Client: The target is large ribosomal subunit protein uL22 from Syntrophus aciditrophicus: MEAKATAKYIRISPQKARLVVDLIRGKKVDDAREILNYSRKRSGQIVGKVLKSAFANAVQNPNIDEKILFVKEIFVDQGPSMKRWRARAQGRAASIKKRMSHITVILDEK

The starting minibinder is: QEEMMEFGERGGMIIEFPIQGRIFPVPIPLPNDDGDDDDDHHHHHDEEDDALIERAAQYAQQIVQLQNQ

Backbone model:
């Protein structure tokens, strides 16, 4: 039984998000939660909420054994870039685009 | 879609719950990332977000079950 959650439009670069995501790929949910709790970074808090969302979806099925849930798949997609709004209105400080990420967590038993 | 992207631009995110081919988008506010108070105190706000996430998952599942009959 797979349970999935996707968080979209997150103001974090995909490169930074992938550093955290790679730490918990393949881990049991309990272990992944612990790893993210030791990370005091905002990226760890964000990934933790996505993990919690997938877990909450999974436990809606009462037949799920929470102790054997693990991160079957987790990945980061690049979201839309925040283009500069009107360079003439903001000046040239908007030369750097703000990037967004989408993070997908898939949990499964076994 | 433009409203979801603007919500993310303000520091939140949109959680999507795909249940049986349906997608249930749930806006989740994120902690302030202005950087003016980056200390270790975060136990108070995490509980509220966790409760919101759990209720949203329950609500989305109930809607799917009712519509499938």
């Amino acid at each position: 039984m797979e349970a999935k959650a996707t968080a979209k439009y997150i103001r974090i670069s995909p490169q930074k998000a992938r550093l955290v995501v790679d730490l918990i790929r393949g881990k049991k949910v309990d272990d992944a939660r612990e790893i993210l709790n030791y990370s005091r970074k905002r990226s760890g808090q964000i990934v933790g909420k996505v993990l919690k969302s997938a877990f909450a979806n999974a436990v809606q099925n009462p037949n799920i054994d929470e102790k054997i849930l693990f991160v079957k798949e987790i990945f980061v997609d690049q979201g839309p870039s925040m283009k500069r709004w009107r360079a003439r209105a903001q000046g040239r400080a908007a030369s750097i685009k703000k990037r967004m990420s989408h993070i997908t967590v898939i949990l499964d038993e076994k | 879609q433009e409203e979801m992207m603007e919500f993310g631009e303000r520091g939140g995110m949109i959680i999507e719950f795909p249940i049986q081919g349906r997608i249930f988008p749930v806006p989740i506010p994120l902690p302030n990332d202005d950087g003016d108070d980056d200390d270790d105190h975060h136990h108070h706000h995490d509980e509220e977000d966790d409760a919101l996430i759990e209720r949203a998952a329950q609500y989305a599942q109930q809607i799917v079950q009712l519509q499938n009959q």

Consultant: All structures and binding outcomes here are computed predictions, not laboratory measurements.

Client: The first round changes the binder's P to D at position 18, D to Q at 40, H to F at 41 and D to I at 49. P18 rests on target K4, D49 salt-bridges target K49, and the others lack steady contacts. Should binding rise or fall?

Consultant: Rise greatly, most likely, making this the parent for further edits. D18 adds backbone hydrogen bonds with target K4 and N57, I49 packs against target K49, and F41 grazes target Q45. Replacing proline may extend strand pairing, but no edit is isolated.

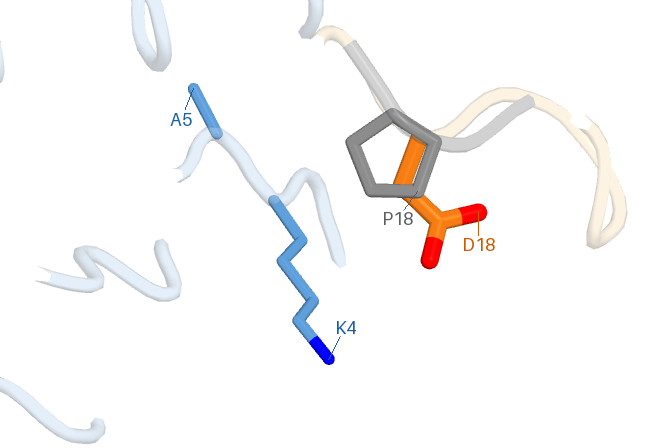
P to D at position 18 near target K4 and A5, with the old side chain gray, the new orange and target residues blue. Dashes in these pictures mark polar contacts in a single prediction; the text counts only contacts that most of the models share.

Client: Next come E to F at position 16, F to I at 41, D to E at 50 and Q to K at 61. On the target, E16 salt-bridges K8, F41 grazes Q45, D50 salt-bridges K49 and Q61 touches Q60. Is the interface damaged?

Consultant: Yes, predicted binding suffers. F16 packs against target T6 and K8, but both salt bridges disappear, perhaps outweighing K61's new hydrogen bond to target Q60.

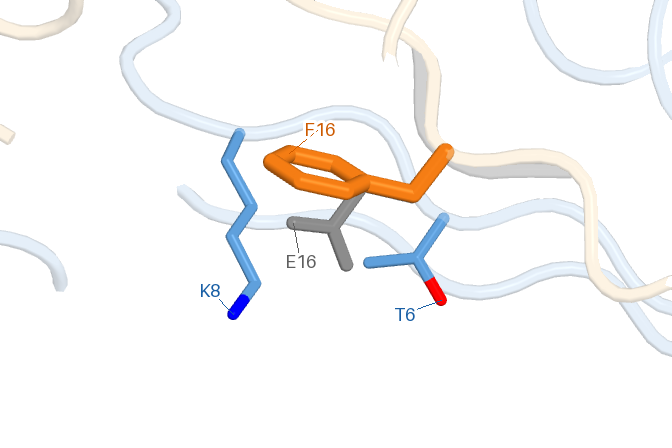
E to F at position 16, beside target T6 and K8.

Client: Take M to R at position 5, D to P at 18 and Q to H at 40. M5 touches target Y9 and P80, D18 pairs with target K4, and Q40 is free. True or false: binding changes little.

Consultant: True, as predicted, so the parent stays. R5 keeps the packing, while P18 loses the backbone bonds, suggesting they are dispensable unless another edit compensates.

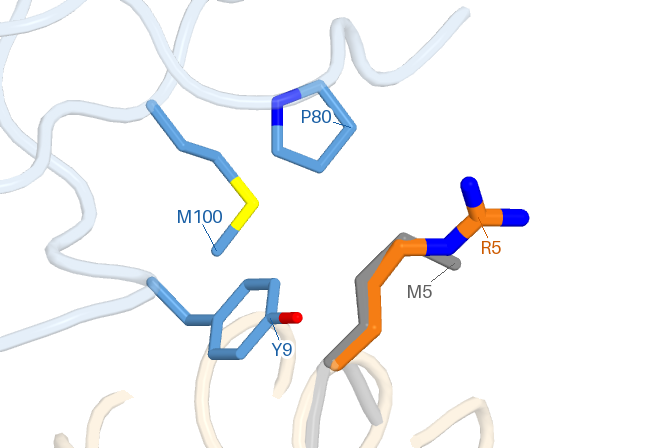
M to R at position 5, beside target Y9, P80 and M100.

Client: What is the impact of M to K at position 5, E to T at 16, L to I at 30 and F to I at 41? The old residues meet target Y9, K8, I46 and Q45, respectively.

Consultant: Strongly negative, most likely. T16 keeps its strand pairing without the salt bridge, and I30 leaves target I46. Either loss could contribute.

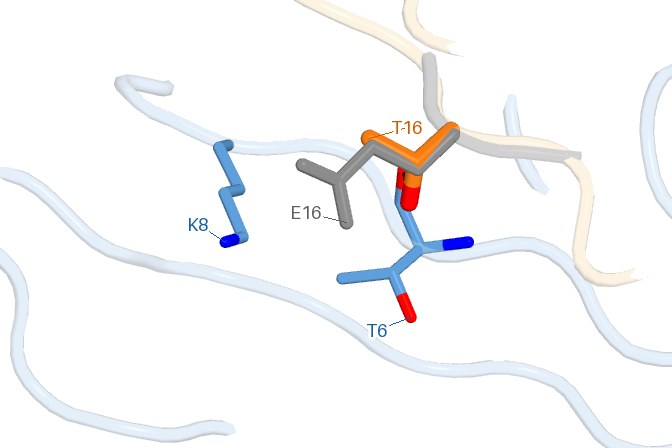
E to T at position 16, beside target T6 and K8.

Client: Would M to T at position 5 and E to I at 9 raise or lower binding? M5 lies against target Y9 and P80, E9 against target R11, M82 and M100.

Consultant: Lower it, the prediction says. I9 retains those contacts, but T5 no longer reaches target P80. The shorter reach or the lost negative charge may be responsible.

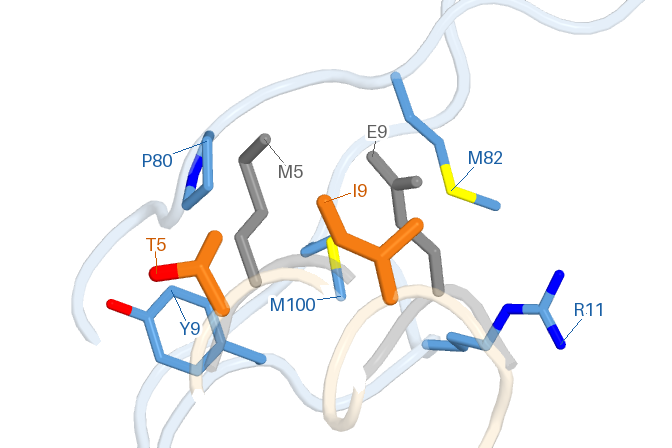
M to T at position 5 and E to I at 9, near target Y9, R11, P80 and M82.

Client: In the second helix, I53 nestles against target K49, K52 and S53, while Q58 brushes target Q60. Do I to E at position 53 and Q to S at 58 hurt?

Consultant: Yes, predicted binding suffers badly. E53 hydrogen-bonds to target S53 but loses target K52, while S58 stays peripheral. This site probably prefers a hydrophobic group against the lysines' carbon chains.

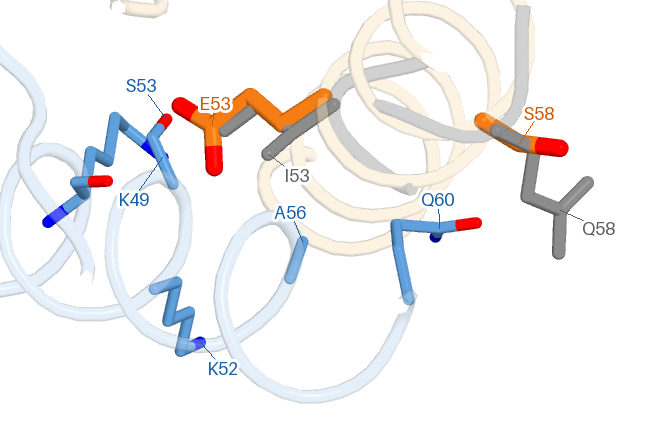
I to E at position 53 and Q to S at 58, near target K49, K52, S53 and Q60.

Client: Binder D37 has no steady partner. True or false: D to A at position 37 changes little.

Consultant: Likely true, and the parent stays. A37 makes no lasting contact either, which probably explains it.

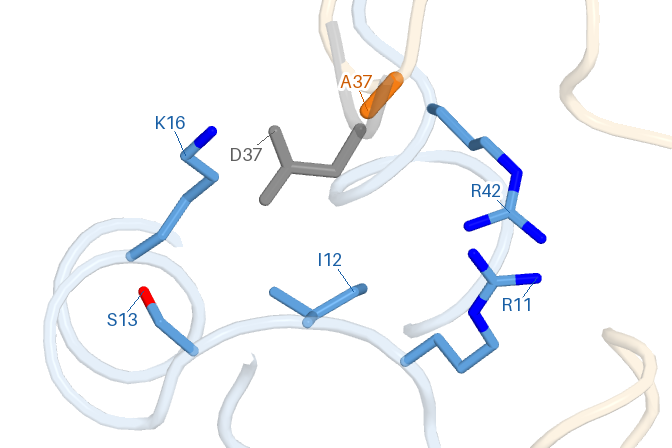
D to A at position 37, near target R11, K16 and R42.

Client: How would you rate I to T at position 14, D to W at 33, I to R at 53 and A to S at 57? On the target, I14 meets K8 and Y9, I53 the lysine patch and A57 meets A56; D33 is free.

Consultant: Strongly negative, most likely. The binder cannot be placed reliably, so its contacts are unknown. Making three hydrophobic contacts polar is a plausible cause.

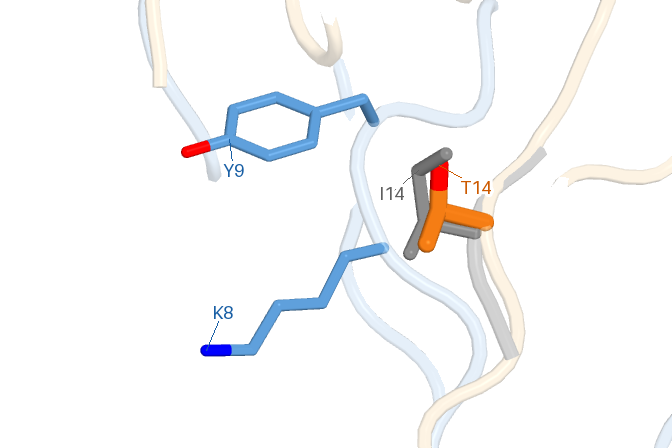
I to T at position 14, beside target K8 and Y9.

Client: Consider M to F at position 5, E to K at 16, I to V at 53 and A to V at 57, which currently face target Y9, K8, S53 and A56, respectively. Higher or lower binding?

Consultant: Much lower is expected, again with no trustworthy placement. K16 might repel target K8, and the valines might fit poorly, but no contacts confirm this.

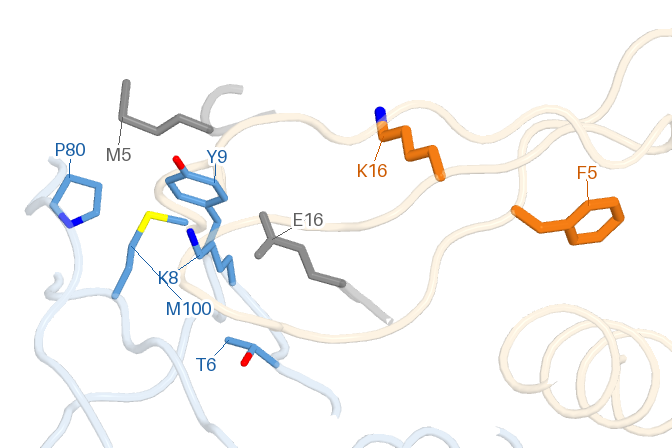
E to K at position 16 and M to F at 5, laid onto the parent's pose near target K8, Y9 and P80.

Client: Do M to F at position 4 and M to R at 5 damage the interface? Both methionines touch target Y9, and M5 also target P80.

Consultant: No, predicted binding benefits, and this becomes the parent. F4 lies against target Y9, while R5 keeps its packing and hydrogen-bonds to the target's S81 backbone. Aromatic packing, that bond or both may help.

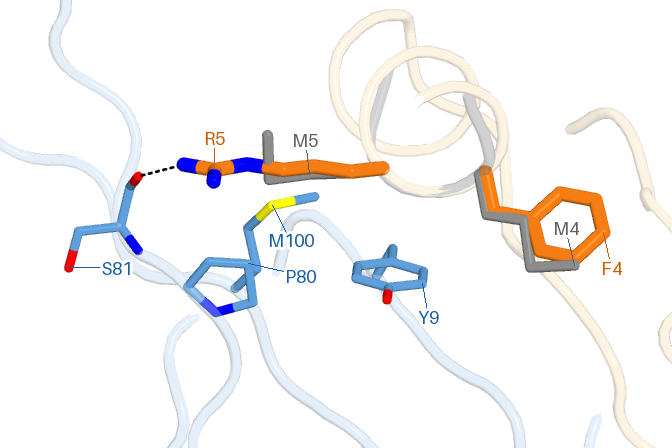
M to F at position 4 and M to R at 5, near target Y9, P80 and S81.

Client: Now E to Q at position 9, I to F at 14 and D to E at 33. E9 covers target M82 and M100, I14 meets target K8 and Y9, and D33 is free. True or false: little changes.

Consultant: False; modelled binding deteriorates sharply. Q9 loses both methionines, and although F14 keeps its pairing, F4 leaves target Y9. The bulkier F14 may crowd it out.

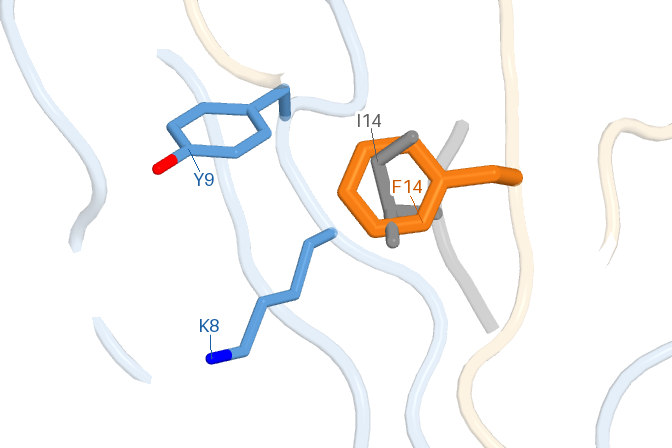
I to F at position 14, beside target K8 and Y9.

Client: What is the effect of R to Q at position 5, E to M at 9, P to A at 31 and I to D at 49? On the target, R5 bonds to S81, E9 covers the methionines, P31 skims R42 and I49 touches K49.

Consultant: Negative, most likely. M9 packs more widely and D49 salt-bridges target K49, but Q5 lacks the S81 bond and I53 loses both target lysines. Those losses may dominate.

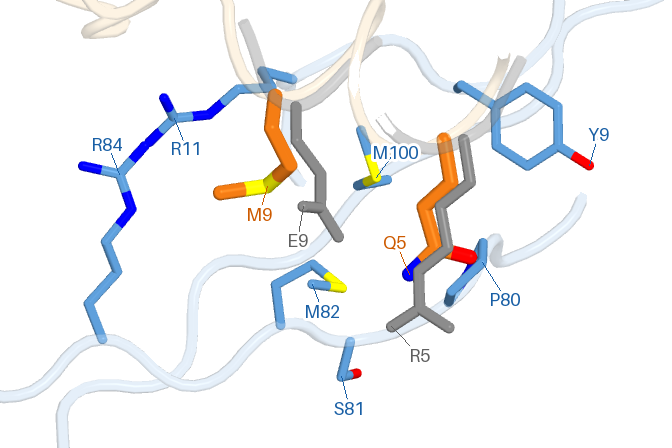
R to Q at position 5 and E to M at 9, near target Y9, S81, M82 and R84.

Client: Would E to N at position 9 and E to S at 16 raise or lower binding? These glutamates reach the target's methionines and K8, respectively.

Consultant: Lower it, by prediction. Backbone bonds survive, but N9 loses target M100 and S16 loses target K8, suggesting that length and charge matter.

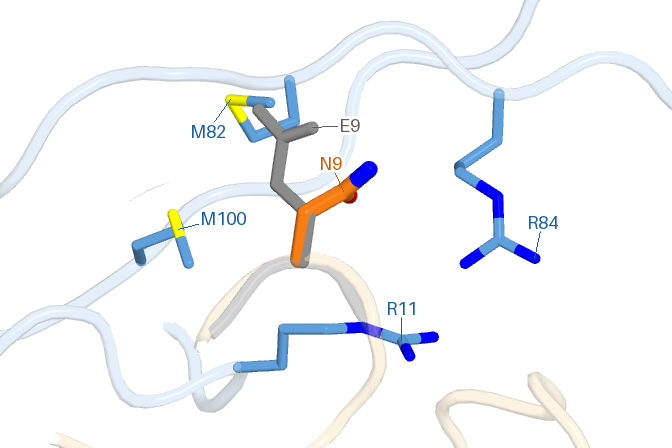
E to N at position 9, near target R11, M82 and M100.

Client: This round has F to K at position 4, R to E at 10, E to Q at 16 and D to S at 37. F4 touches target Y9, R10 skims target R11, E16 salt-bridges target K8 and D37 is free. Any damage?

Consultant: Yes, predicted binding suffers greatly. Binder K4 and R5 lose target Y9, and neutral Q16 touches target K8 without a salt bridge. Both losses plausibly contribute.

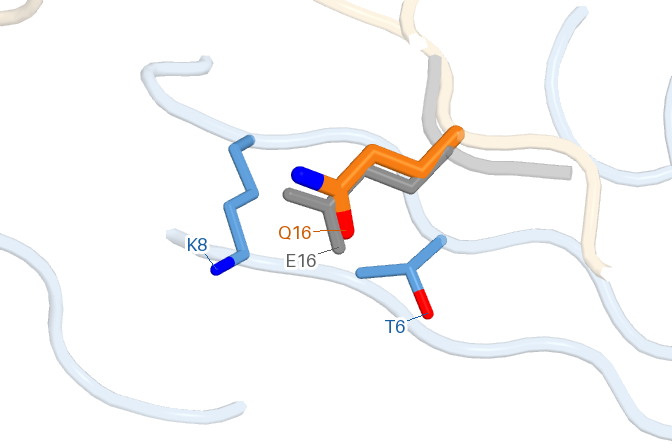
E to Q at position 16, beside target T6 and K8.

Client: Binder Q61 leans on target Q60. True or false: Q to H at position 61 hardly matters.

Consultant: False; predicted binding improves, giving a new parent. H61 keeps that contact and adds a hydrogen bond to target N57, the likely reason for this lone edit's gain.

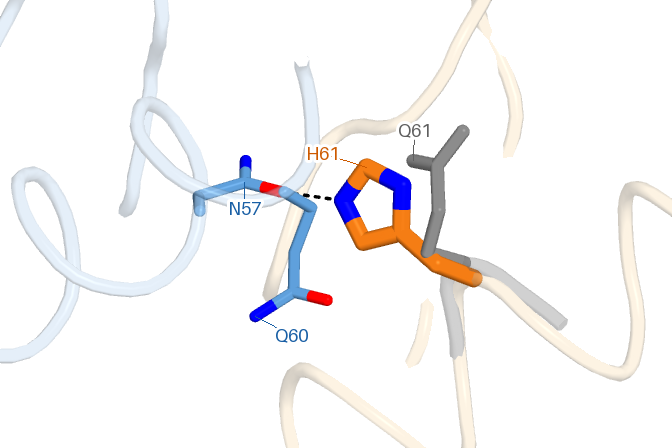
Q to H at position 61, beside target N57 and Q60.

Client: How would you describe I to V at position 19, D to A at 33 and D to S at 46? I19 grazes target N57, D33 grazes target R42, and D46 salt-bridges target K49.

Consultant: Positive, most likely, and all are kept. S46 hydrogen-bonds to target K49, while D34 gains a salt bridge to target R11 and D37 bonds to target S43. The loop may settle better, though no single edit can be credited.

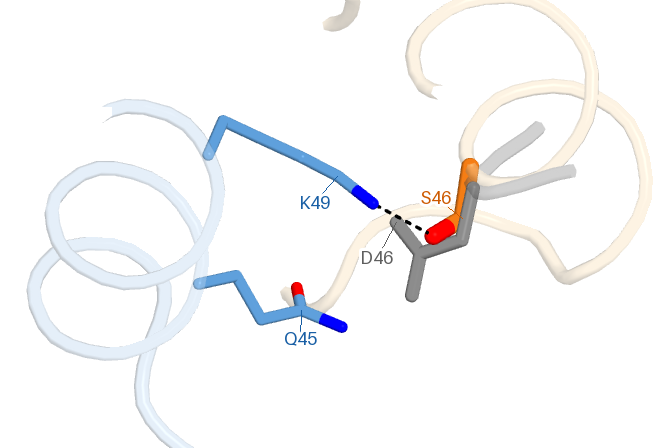
D to S at position 46, beside target Q45 and K49.

Client: Which design comes out best overall?

Consultant: That last one, with a confidently modelled interface and far better predicted binding than the start: QEEFREFGERGGMIIEFDVQGRIFPVPIPLPNADGDDDDQFHHHHSEEIDALIERAAQYAHQIVQLQNQ

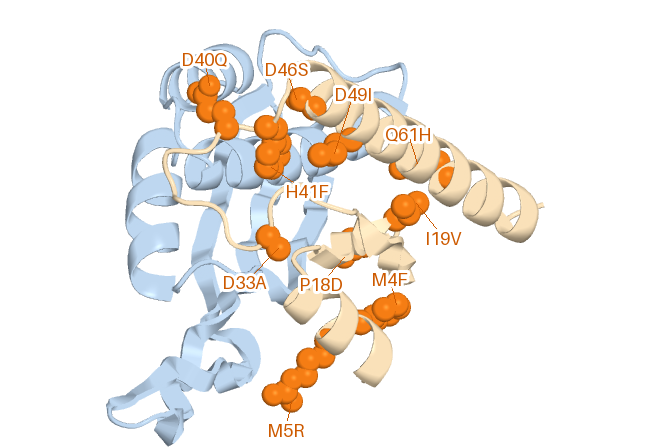
The final complex, with the target pale blue, the binder pale orange and side chains differing from the start as orange spheres.

Client: What does this target want from a binder?

Consultant: The predictions favor a strand pairing with target K4, T6 and K8, carrying isoleucine at position 14 and glutamate at 16 to meet K8's charge. In the first helix, they favor aromatic F4 and long R5 against target Y9, and E9 across target M82 and M100. In the second, they favor hydrophobic I49 and I53 along the target's lysine patch, small A57 against target A56, and H61 bonding to target N57. Acidic loop residues appear to suit the basic surface nearby.

They discourage removing the charge at position 16, replacing E9, enlarging I14 or putting a charge at 4 or 53, although each warning rests on combined edits.